Side-chain requirements of a minibinder against a Schistocerca NPC2 homolog

A surface of strands and loops that mixes nonpolar side chains with charged ones is chemically awkward to cover, because a partner has to displace water from both. The target here, NPC intracellular cholesterol transporter 2 homolog a-like from Schistocerca, presents such a site to an 86-residue minibinder with four helices. All structures are computed, and every statement about binding is a prediction drawn from a modeled interface rather than a measurement.

Target sequence: MRTSTIAAFTVHILLCASPALAKISFCDSEVGKCLHAAVENCDSEADHCVLKRGSKATITIEFSPDHQVSTVKPLVFGVVGKFPIPFPLAHKDACGSSGLECPLAAGHRYNYTDAVSVKRMYPKIPVVVLWKLLDGKGKVICCVKIPCEIR

Starting binder sequence: GGNMEVEQRLKEEATADPKKFFEKEIAIFRDKAKAAGNKKLVKIIETNMKNVDLVAMLFKKLVDGEATEKEQDAFFRMLYKMFEKQ

Predicted structure:
């Protein structure tokens, strides 16, 4: 039976199909963890997400808080060179919006979804996006790092 | 540190004291542009230096979610001009 090496190689290739997920990565969290994150229309095989000016960039984040939370405050920055630039969000509290019904129970899994507008005035530049979900005390529940290019 | 450490540190420094952060980083950027002989970029950067109090105030309003759409656009236009020719 000589197909075992091919089958192992095939399984390894399927696992390596997740390297595009490694371009979206998780930064340090304090009171929870990120379980999964995806950006709509992001090429999962690329080393960065392409953000088209004039469109919206939508993210879905699966996360779990370490304690009960009644407020989830999303915070988004784009880092350009040395300058962190806040990206405005329509929803300042994700509770009652963005797919969350609070309070959230400790250890349970939740899905957050929201978007930022990529305005036509934005320059065509590389940006590293930090998408954070904070509790009511400002502690990081989950932090997602997304290398991007604005086009 | 990698890119994650650098980006996190920059965000933390700017949030803690926006005026001090932008005064320092804009001045460093101006000095680099001056050393490169880029006179147009130096003038763009010096405009932001003159308006650093406004830059810092708009940054804080954006972080706190209190900025109007016009204030958001003003902040982005002030900083983006420094990057259009990068």
């Amino acid at each position: 039976m000589r197909t075992s090496t091919i089958a192992a190689f095939t399984v390894h290739i399927l696992l390596c199909a997740s390297p595009a997920l490694a371009k979206i990565s998780f930064c340090d969290s304090e009171v929870g963890k990120c379980l999964h994150a995806a950006v709509e229309n992001c090429d999962s095989e690329a080393d960065h997400c392409v953000l088209k000016r004039g469109s919206k960039a939508t993210i879905t984040i699966e996360f779990s808080p370490d304690h009960q939370v009644s407020t989830v405050k999303p915070l988004v920055f784009g880092v350009v060179g040395k300058f962190p630039i806040p990206f405005p969000l329509a929803h300042k509290d994700a509770c009652g919006s963005s797919g969350l019904e609070c309070p959230l129970a400790a250890g349970h899994r939740y899905n957050y979804t929201d978007a930022v507008s990529v305005k036509r005035m934005y320059p065509k530049i590389p940006v590293v996006v930090l998408w954070k979900l904070l509790d009511g005390k400002g502690k990081v529940i989950c932090c997602v790092k997304i290398p991007c290019e604005i086009r | 540190g990698g890119n994650m450490e650098v980006e996190q540190r920059l965000k933390e420094e700017a949030t803690a004291d926006p005026k001090k952060f932008f005064e320092k980083e804009i001045a460093i950027f101006r000095d680099k542009a001056k050393a490169a002989g880029n006179k147009k970029l130096v003038k763009i950067i010096e405009t932001n230096m003159k308006n650093v109090d406004l830059v810092a105030m708009l940054f804080k309003k954006l972080v706190d979610g209190e900025a109007t759409e016009k204030e958001q656009d003003a902040f982005f236009r002030m900083l983006y001009k420094m990057f259009e020719k990068q």

Each mutant is made from, and compared with, the best design so far, initially the starting binder. Mutations always refer to the binder.

Introducing p.Ile26Val into helix 2 sharply lowers predicted affinity. Ile26 rests against target Phe83, whereas the mutant cannot be placed reliably on the target. Valine is only one carbon smaller, which suggests that the reach of this side chain matters.

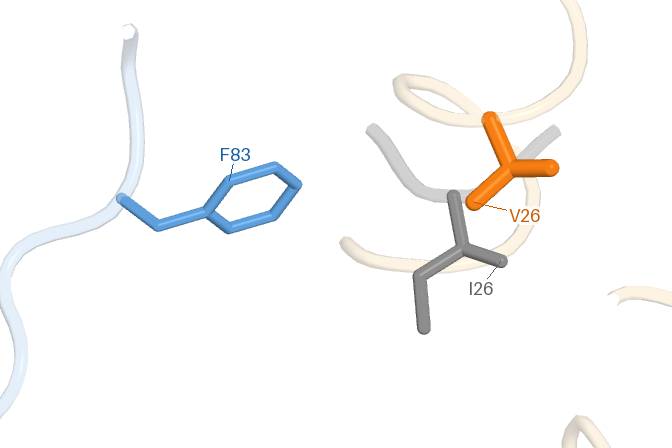
The p.Ile26Val site beside target Phe83, with the old side chain in gray, the new one in orange and the target in blue. Here and below, any dashes link polar atoms that lie close in one sampled model; a bond that most other predictions lack is treated as absent in the text.

With p.Leu10Arg in helix 1, the binder is predicted to hold the target much more loosely. Both side chains touch target Lys82, but arginine brings a positive charge next to it, and binder Lys32 also comes close. Binder Glu7 and Ala14 lose nonpolar contacts, consistent with repulsion unsettling the helix.

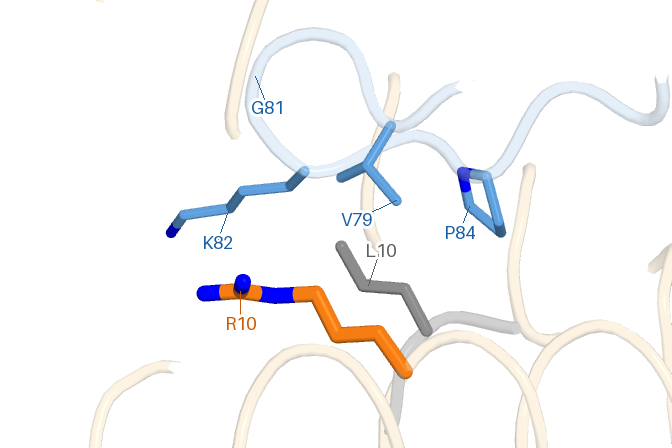
The p.Leu10Arg site with target Val79, Gly81, Lys82 and Pro84.

Against the best design so far, p.Met4Phe is a predicted tie. Either residue in this N-terminal loop lies against target Lys145, and an added contact between binder Phe29 and target Phe83 brings no evident benefit. Met4 is retained.

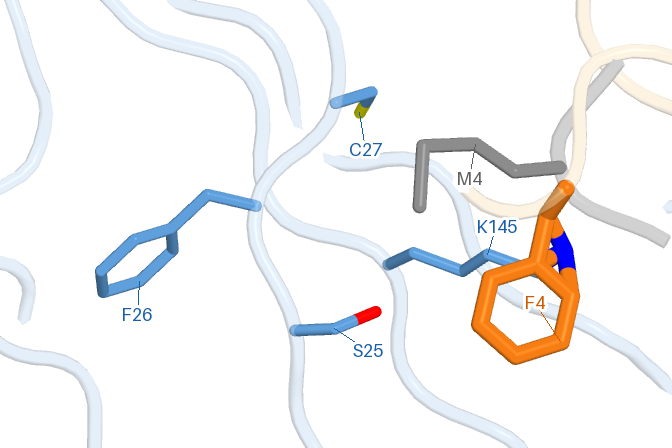
The p.Met4Phe site with target Ser25, Phe26, Cys27 and Lys145.

Placing p.Phe21Leu in helix 2 greatly reduces modeled affinity. Phe21 covers target Pro84, while leucine finds no stable partner. The binder shifts, and its Glu7 leaves target Val79 and Val128, so the ring on proline probably helps set the orientation.

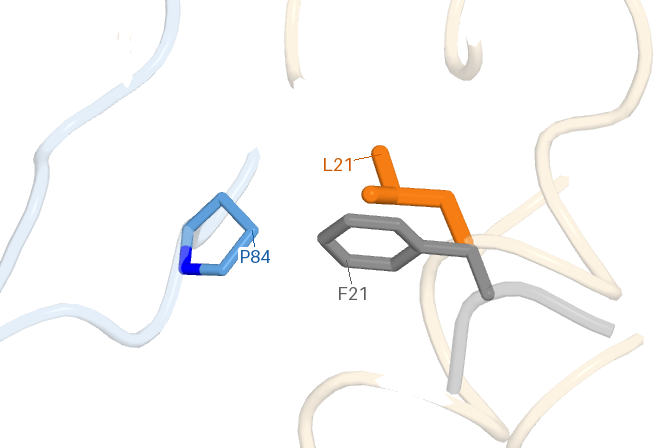
The p.Phe21Leu site at target Pro84, with the old binder laid onto the new pose.

The p.Met82Tyr mutant is expected to bind far more weakly. Met82, in helix 4, contacts target Phe83, and with tyrosine no dependable bound arrangement emerges. A flexible thioether may fit where a rigid phenol cannot.

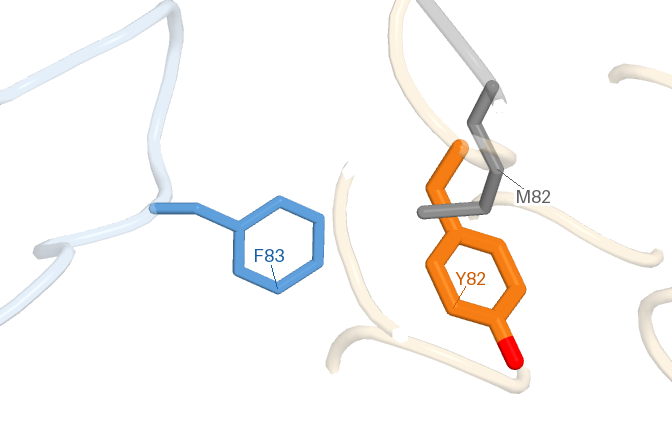
The p.Met82Tyr site beside target Phe83.

Comparing p.Leu79Arg with the best design so far gives the latter a large predicted advantage. Leu79, in helix 4, only grazes target Ile85, and the mutant's position on the target is uncertain. So slight a contact does not explain the loss, although a charge near this nonpolar strand is plausibly costly.

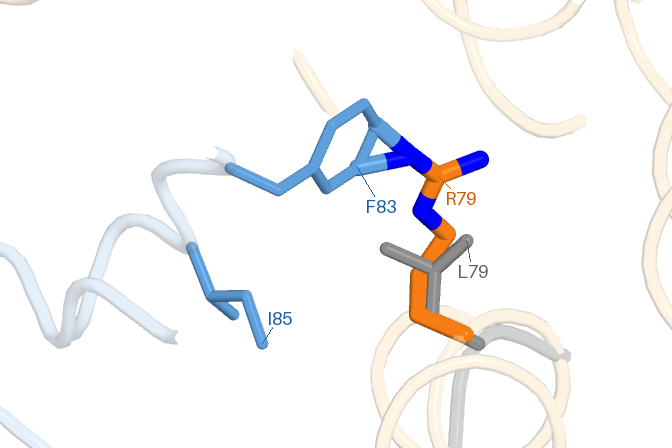
The p.Leu79Arg site with target Phe83 and Ile85.

Introducing p.Glu66Pro into the loop after helix 3 leaves predicted affinity about the same. A marginal contact with target Lys92 disappears, as does the backbone hydrogen bond from binder Gly65 to that lysine. Neither appears essential, and the mutation is not carried forward.

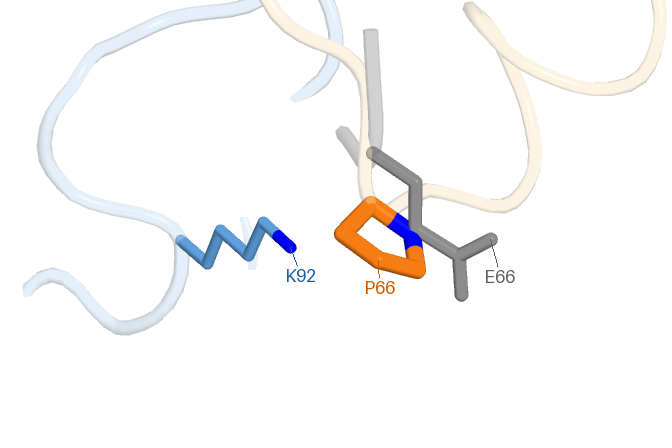
The p.Glu66Pro site near target Lys92.

With p.Phe76His in helix 4, the binder is predicted to bind much more tightly. Phenylalanine lies against target Ile85, Pro88 and Tyr122, whereas histidine touches target Phe87 and hydrogen-bonds to the backbone of target Pro86. Binder Phe29 and Leu79 also settle onto target Phe83. The smaller, polar ring probably satisfies a backbone group that phenylalanine cannot, and may allow closer packing nearby. This mutant becomes the best design so far.

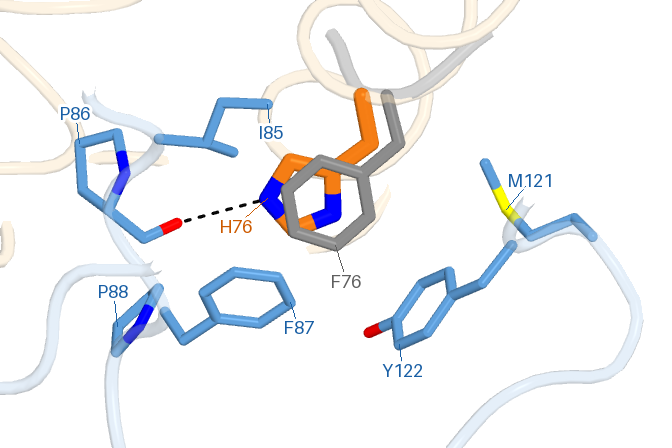
The p.Phe76His site with target Ile85, Pro86, Phe87, Pro88 and Tyr122.

Set against that His76 design, p.Phe83Pro is at a large predicted disadvantage. The binder's own Phe83, at the end of helix 4, contacts target Val80, Phe83 and Ile125, while the mutant yields no trustworthy complex. Proline removes the aromatic surface and may also distort the helical turn.

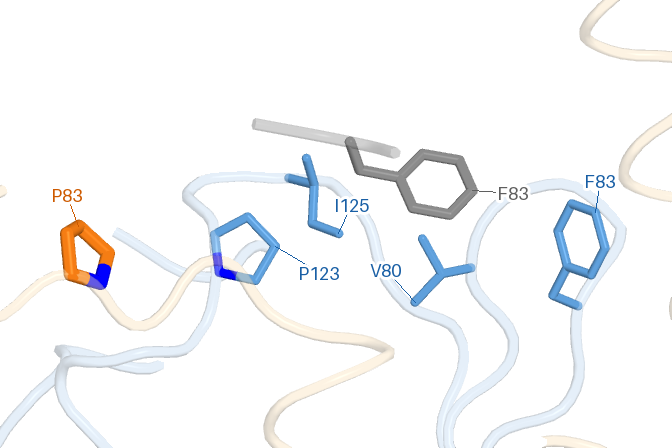
The p.Phe83Pro mutant laid onto the earlier design's pose, with target Val80, Phe83, Pro123 and Ile125.

Putting p.Phe59Ile into helix 3 sharply lowers computed affinity. Phe59 spans target Phe77, Pro84 and Pro86, but isoleucine reaches only Pro86. Contacts also rearrange elsewhere, with binder Glu7 leaving target Val79 and Val128 and binder Glu5 losing a salt bridge to target Lys145. Nonpolar character alone seems insufficient without the breadth of the ring.

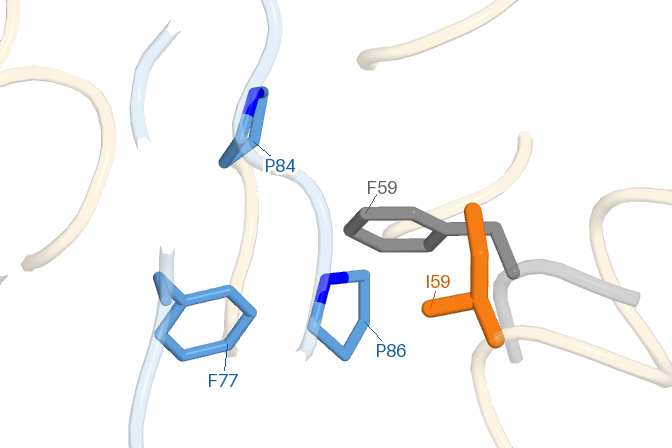
The p.Phe59Ile site with target Phe77, Pro84 and Pro86.

The p.Phe83Tyr mutant is predicted to bind much like the best design so far. Tyrosine preserves the contacts with target Val80, Phe83 and Ile125 and adds target Gly81. Together with the proline result, this suggests that the ring matters and the hydroxyl is merely tolerated. The binder keeps phenylalanine.

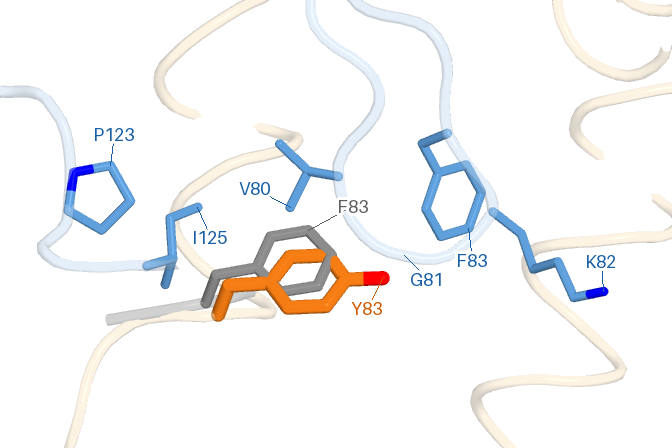
The p.Phe83Tyr site with target Val80, Gly81, Phe83 and Ile125.

Between p.Lys11Ala and the best design so far, the predicted advantage goes to the mutant. Lys11, in helix 1, touches target Phe77 and Lys132, placing two positive charges together. Alanine keeps the Phe77 contact without that repulsion, the likely source of the gain. Binder Gln8 also moves its hydrogen bond from target Lys132 to the backbone of target Asp28, and binder Val63 reaches target Leu75. Ala11 is carried forward with His76.

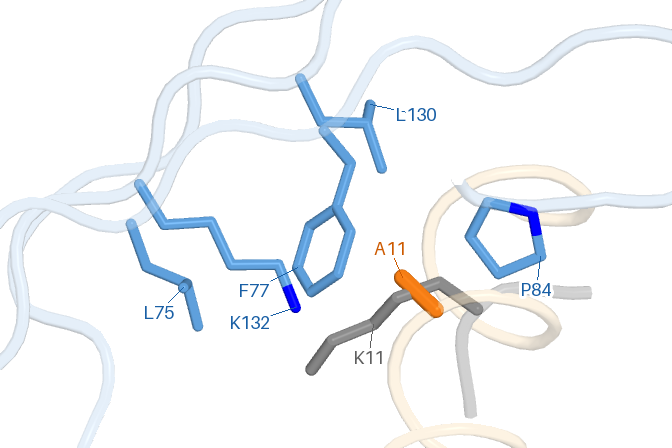
The p.Lys11Ala site with target Leu75, Phe77, Leu130 and Lys132.

Introducing p.Gly65Gln into this design roughly maintains predicted affinity. The loop keeps its backbone hydrogen bond to target Lys92, and glutamine adds packing on that lysine and a hydrogen bond to the backbone of target Pro74. The cost of ordering a flexible side chain may offset these additions, and Gly65 stays.

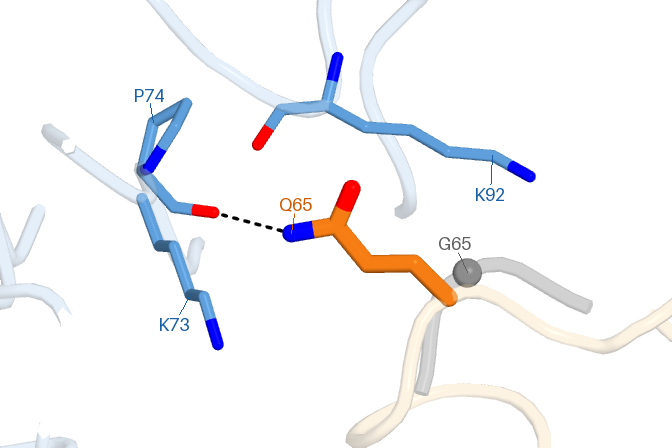
The p.Gly65Gln site with target Lys73, Pro74 and Lys92.

With p.Glu7Tyr in helix 1, modeled binding is about as tight as before. Both residues contact target Val79, Val128 and Leu130, but tyrosine lies against target Lys145 where glutamate forms a salt bridge. The exchange appears even, and Glu7 is retained.

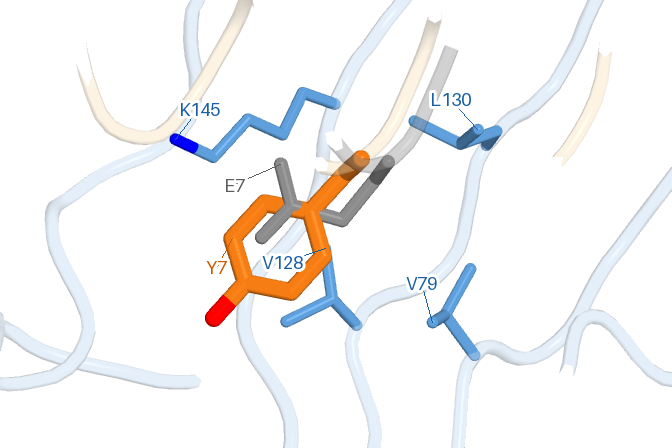
The p.Glu7Tyr site with target Val79, Val128, Leu130 and Lys145.

For p.Ala11Arg versus the best design so far, the prediction strongly favors the existing design. Arginine touches target Phe77, as alanine does, but returns a positive charge to target Lys132. Binder Val63 and Leu79 lose contact with target Leu75 and Ile85, respectively. Both basic residues thus trail alanine, which supports repulsion as the cause, although bulk may contribute.

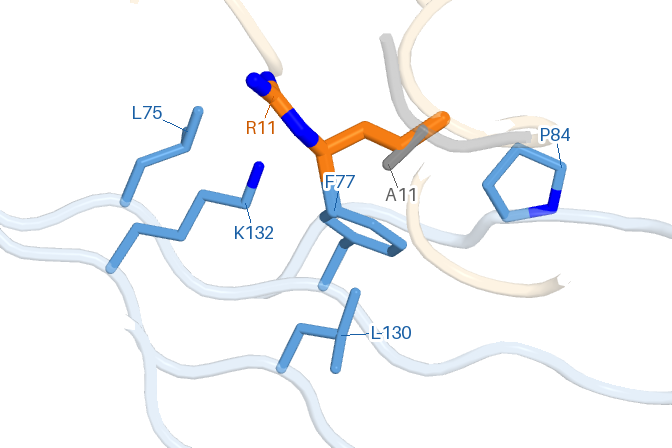
The p.Ala11Arg site with target Leu75, Phe77, Leu130 and Lys132.

Adding p.Glu84Phe just beyond helix 4 leaves expected affinity essentially unchanged. Glutamate scarcely reaches target Pro123, while phenylalanine lies against both target Tyr122 and Pro123. Extra packing from this terminal loop seems to count for little, and the mutation is not kept.

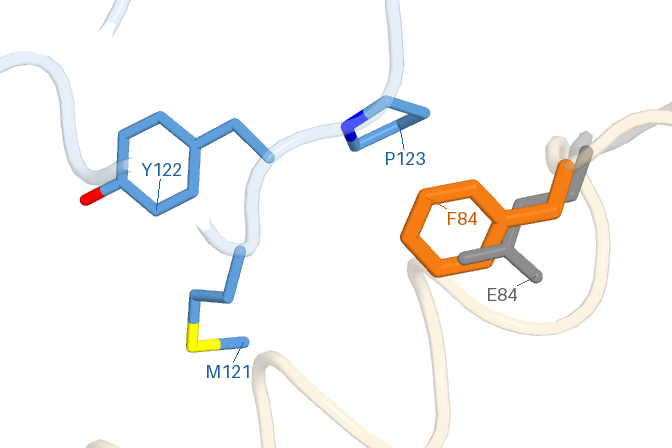
The p.Glu84Phe site with target Met121, Tyr122 and Pro123.

The p.Phe59Thr mutant is predicted to bind more loosely. In place of a ring across target Phe77, Pro84 and Pro86, threonine only brushes Pro86. Binder Phe75 and Leu79 also lose contact with target Ile85 and Phe83, respectively. This again points to a need for a broad side chain, though the contacts do not explain why the penalty is milder than that of isoleucine in the earlier Lys11 design.

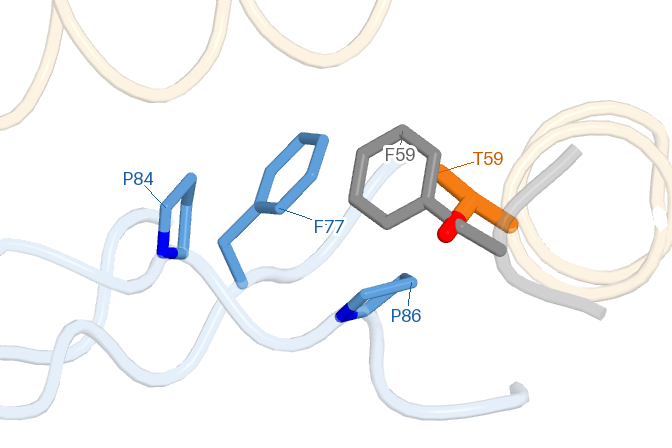
The p.Phe59Thr site with target Phe77, Pro84 and Pro86.

Compared with the best design so far, p.Leu62Phe comes out about level in predicted binding. Leu62, in helix 3, contacts target Pro86, and phenylalanine extends this to target Phe87 and Pro88. Binder Leu79 meanwhile loses target Ile85, which may cancel the benefit, and Leu62 remains.

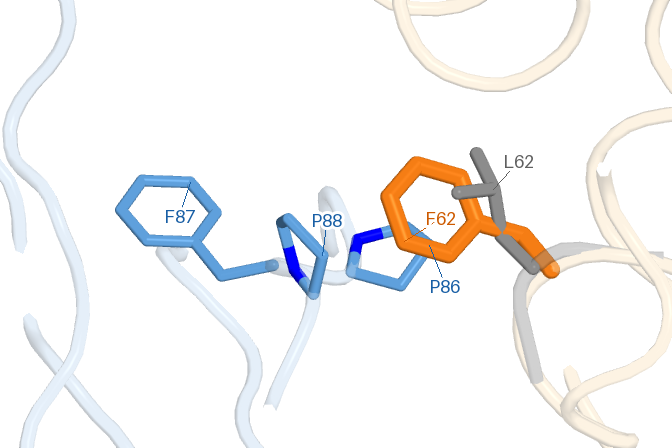
The p.Leu62Phe site with target Pro86, Phe87 and Pro88.

The best design overall is p.Lys11Ala/p.Phe76His, which has a confidently modeled interface and is predicted to bind far better than the starting binder.

Final binder sequence: GGNMEVEQRLAEEATADPKKFFEKEIAIFRDKAKAAGNKKLVKIIETNMKNVDLVAMLFKKLVDGEATEKEQDAFHRMLYKMFEKQ

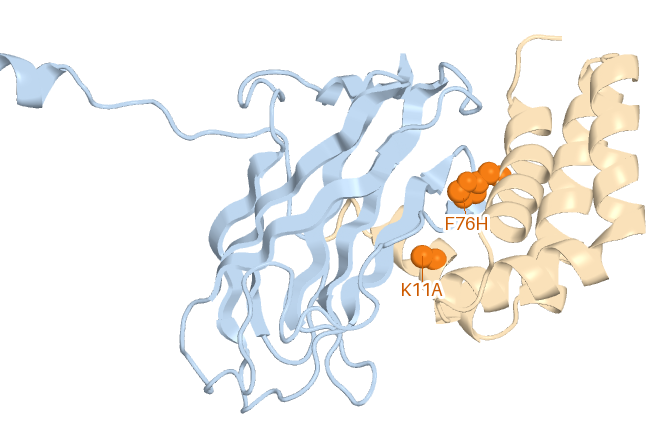
The whole p.Lys11Ala/p.Phe76His complex, with the target in pale blue, the binder in pale orange and the changed side chains as orange spheres.

The predictions favor a binder that surrounds the target stretch from Phe83 to Pro86, together with target Phe77, with closely fitted nonpolar side chains. Binder positions 21 and 59 do best with phenylalanine against the target's prolines, and binder position 83 accepts phenylalanine or tyrosine. Around target Phe83, the favored binder residues are isoleucine at 26, leucine at 79 and methionine at 82. At binder position 76 the preference is for histidine, which can hydrogen-bond to the target backbone, and at 11 it is for a small, uncharged residue.

The predictions disfavor positive charge at binder positions 10 and 11, which face target Lys82 and Lys132, and at 79, beside the nonpolar strand. They also disfavor smaller side chains at binder positions 21, 26 and 59, tyrosine at 82 and proline at 83. Binder positions 4, 7, 62, 65, 66 and 84 tolerate the substitutions tried, but added contacts there bring no clear gain in predicted affinity.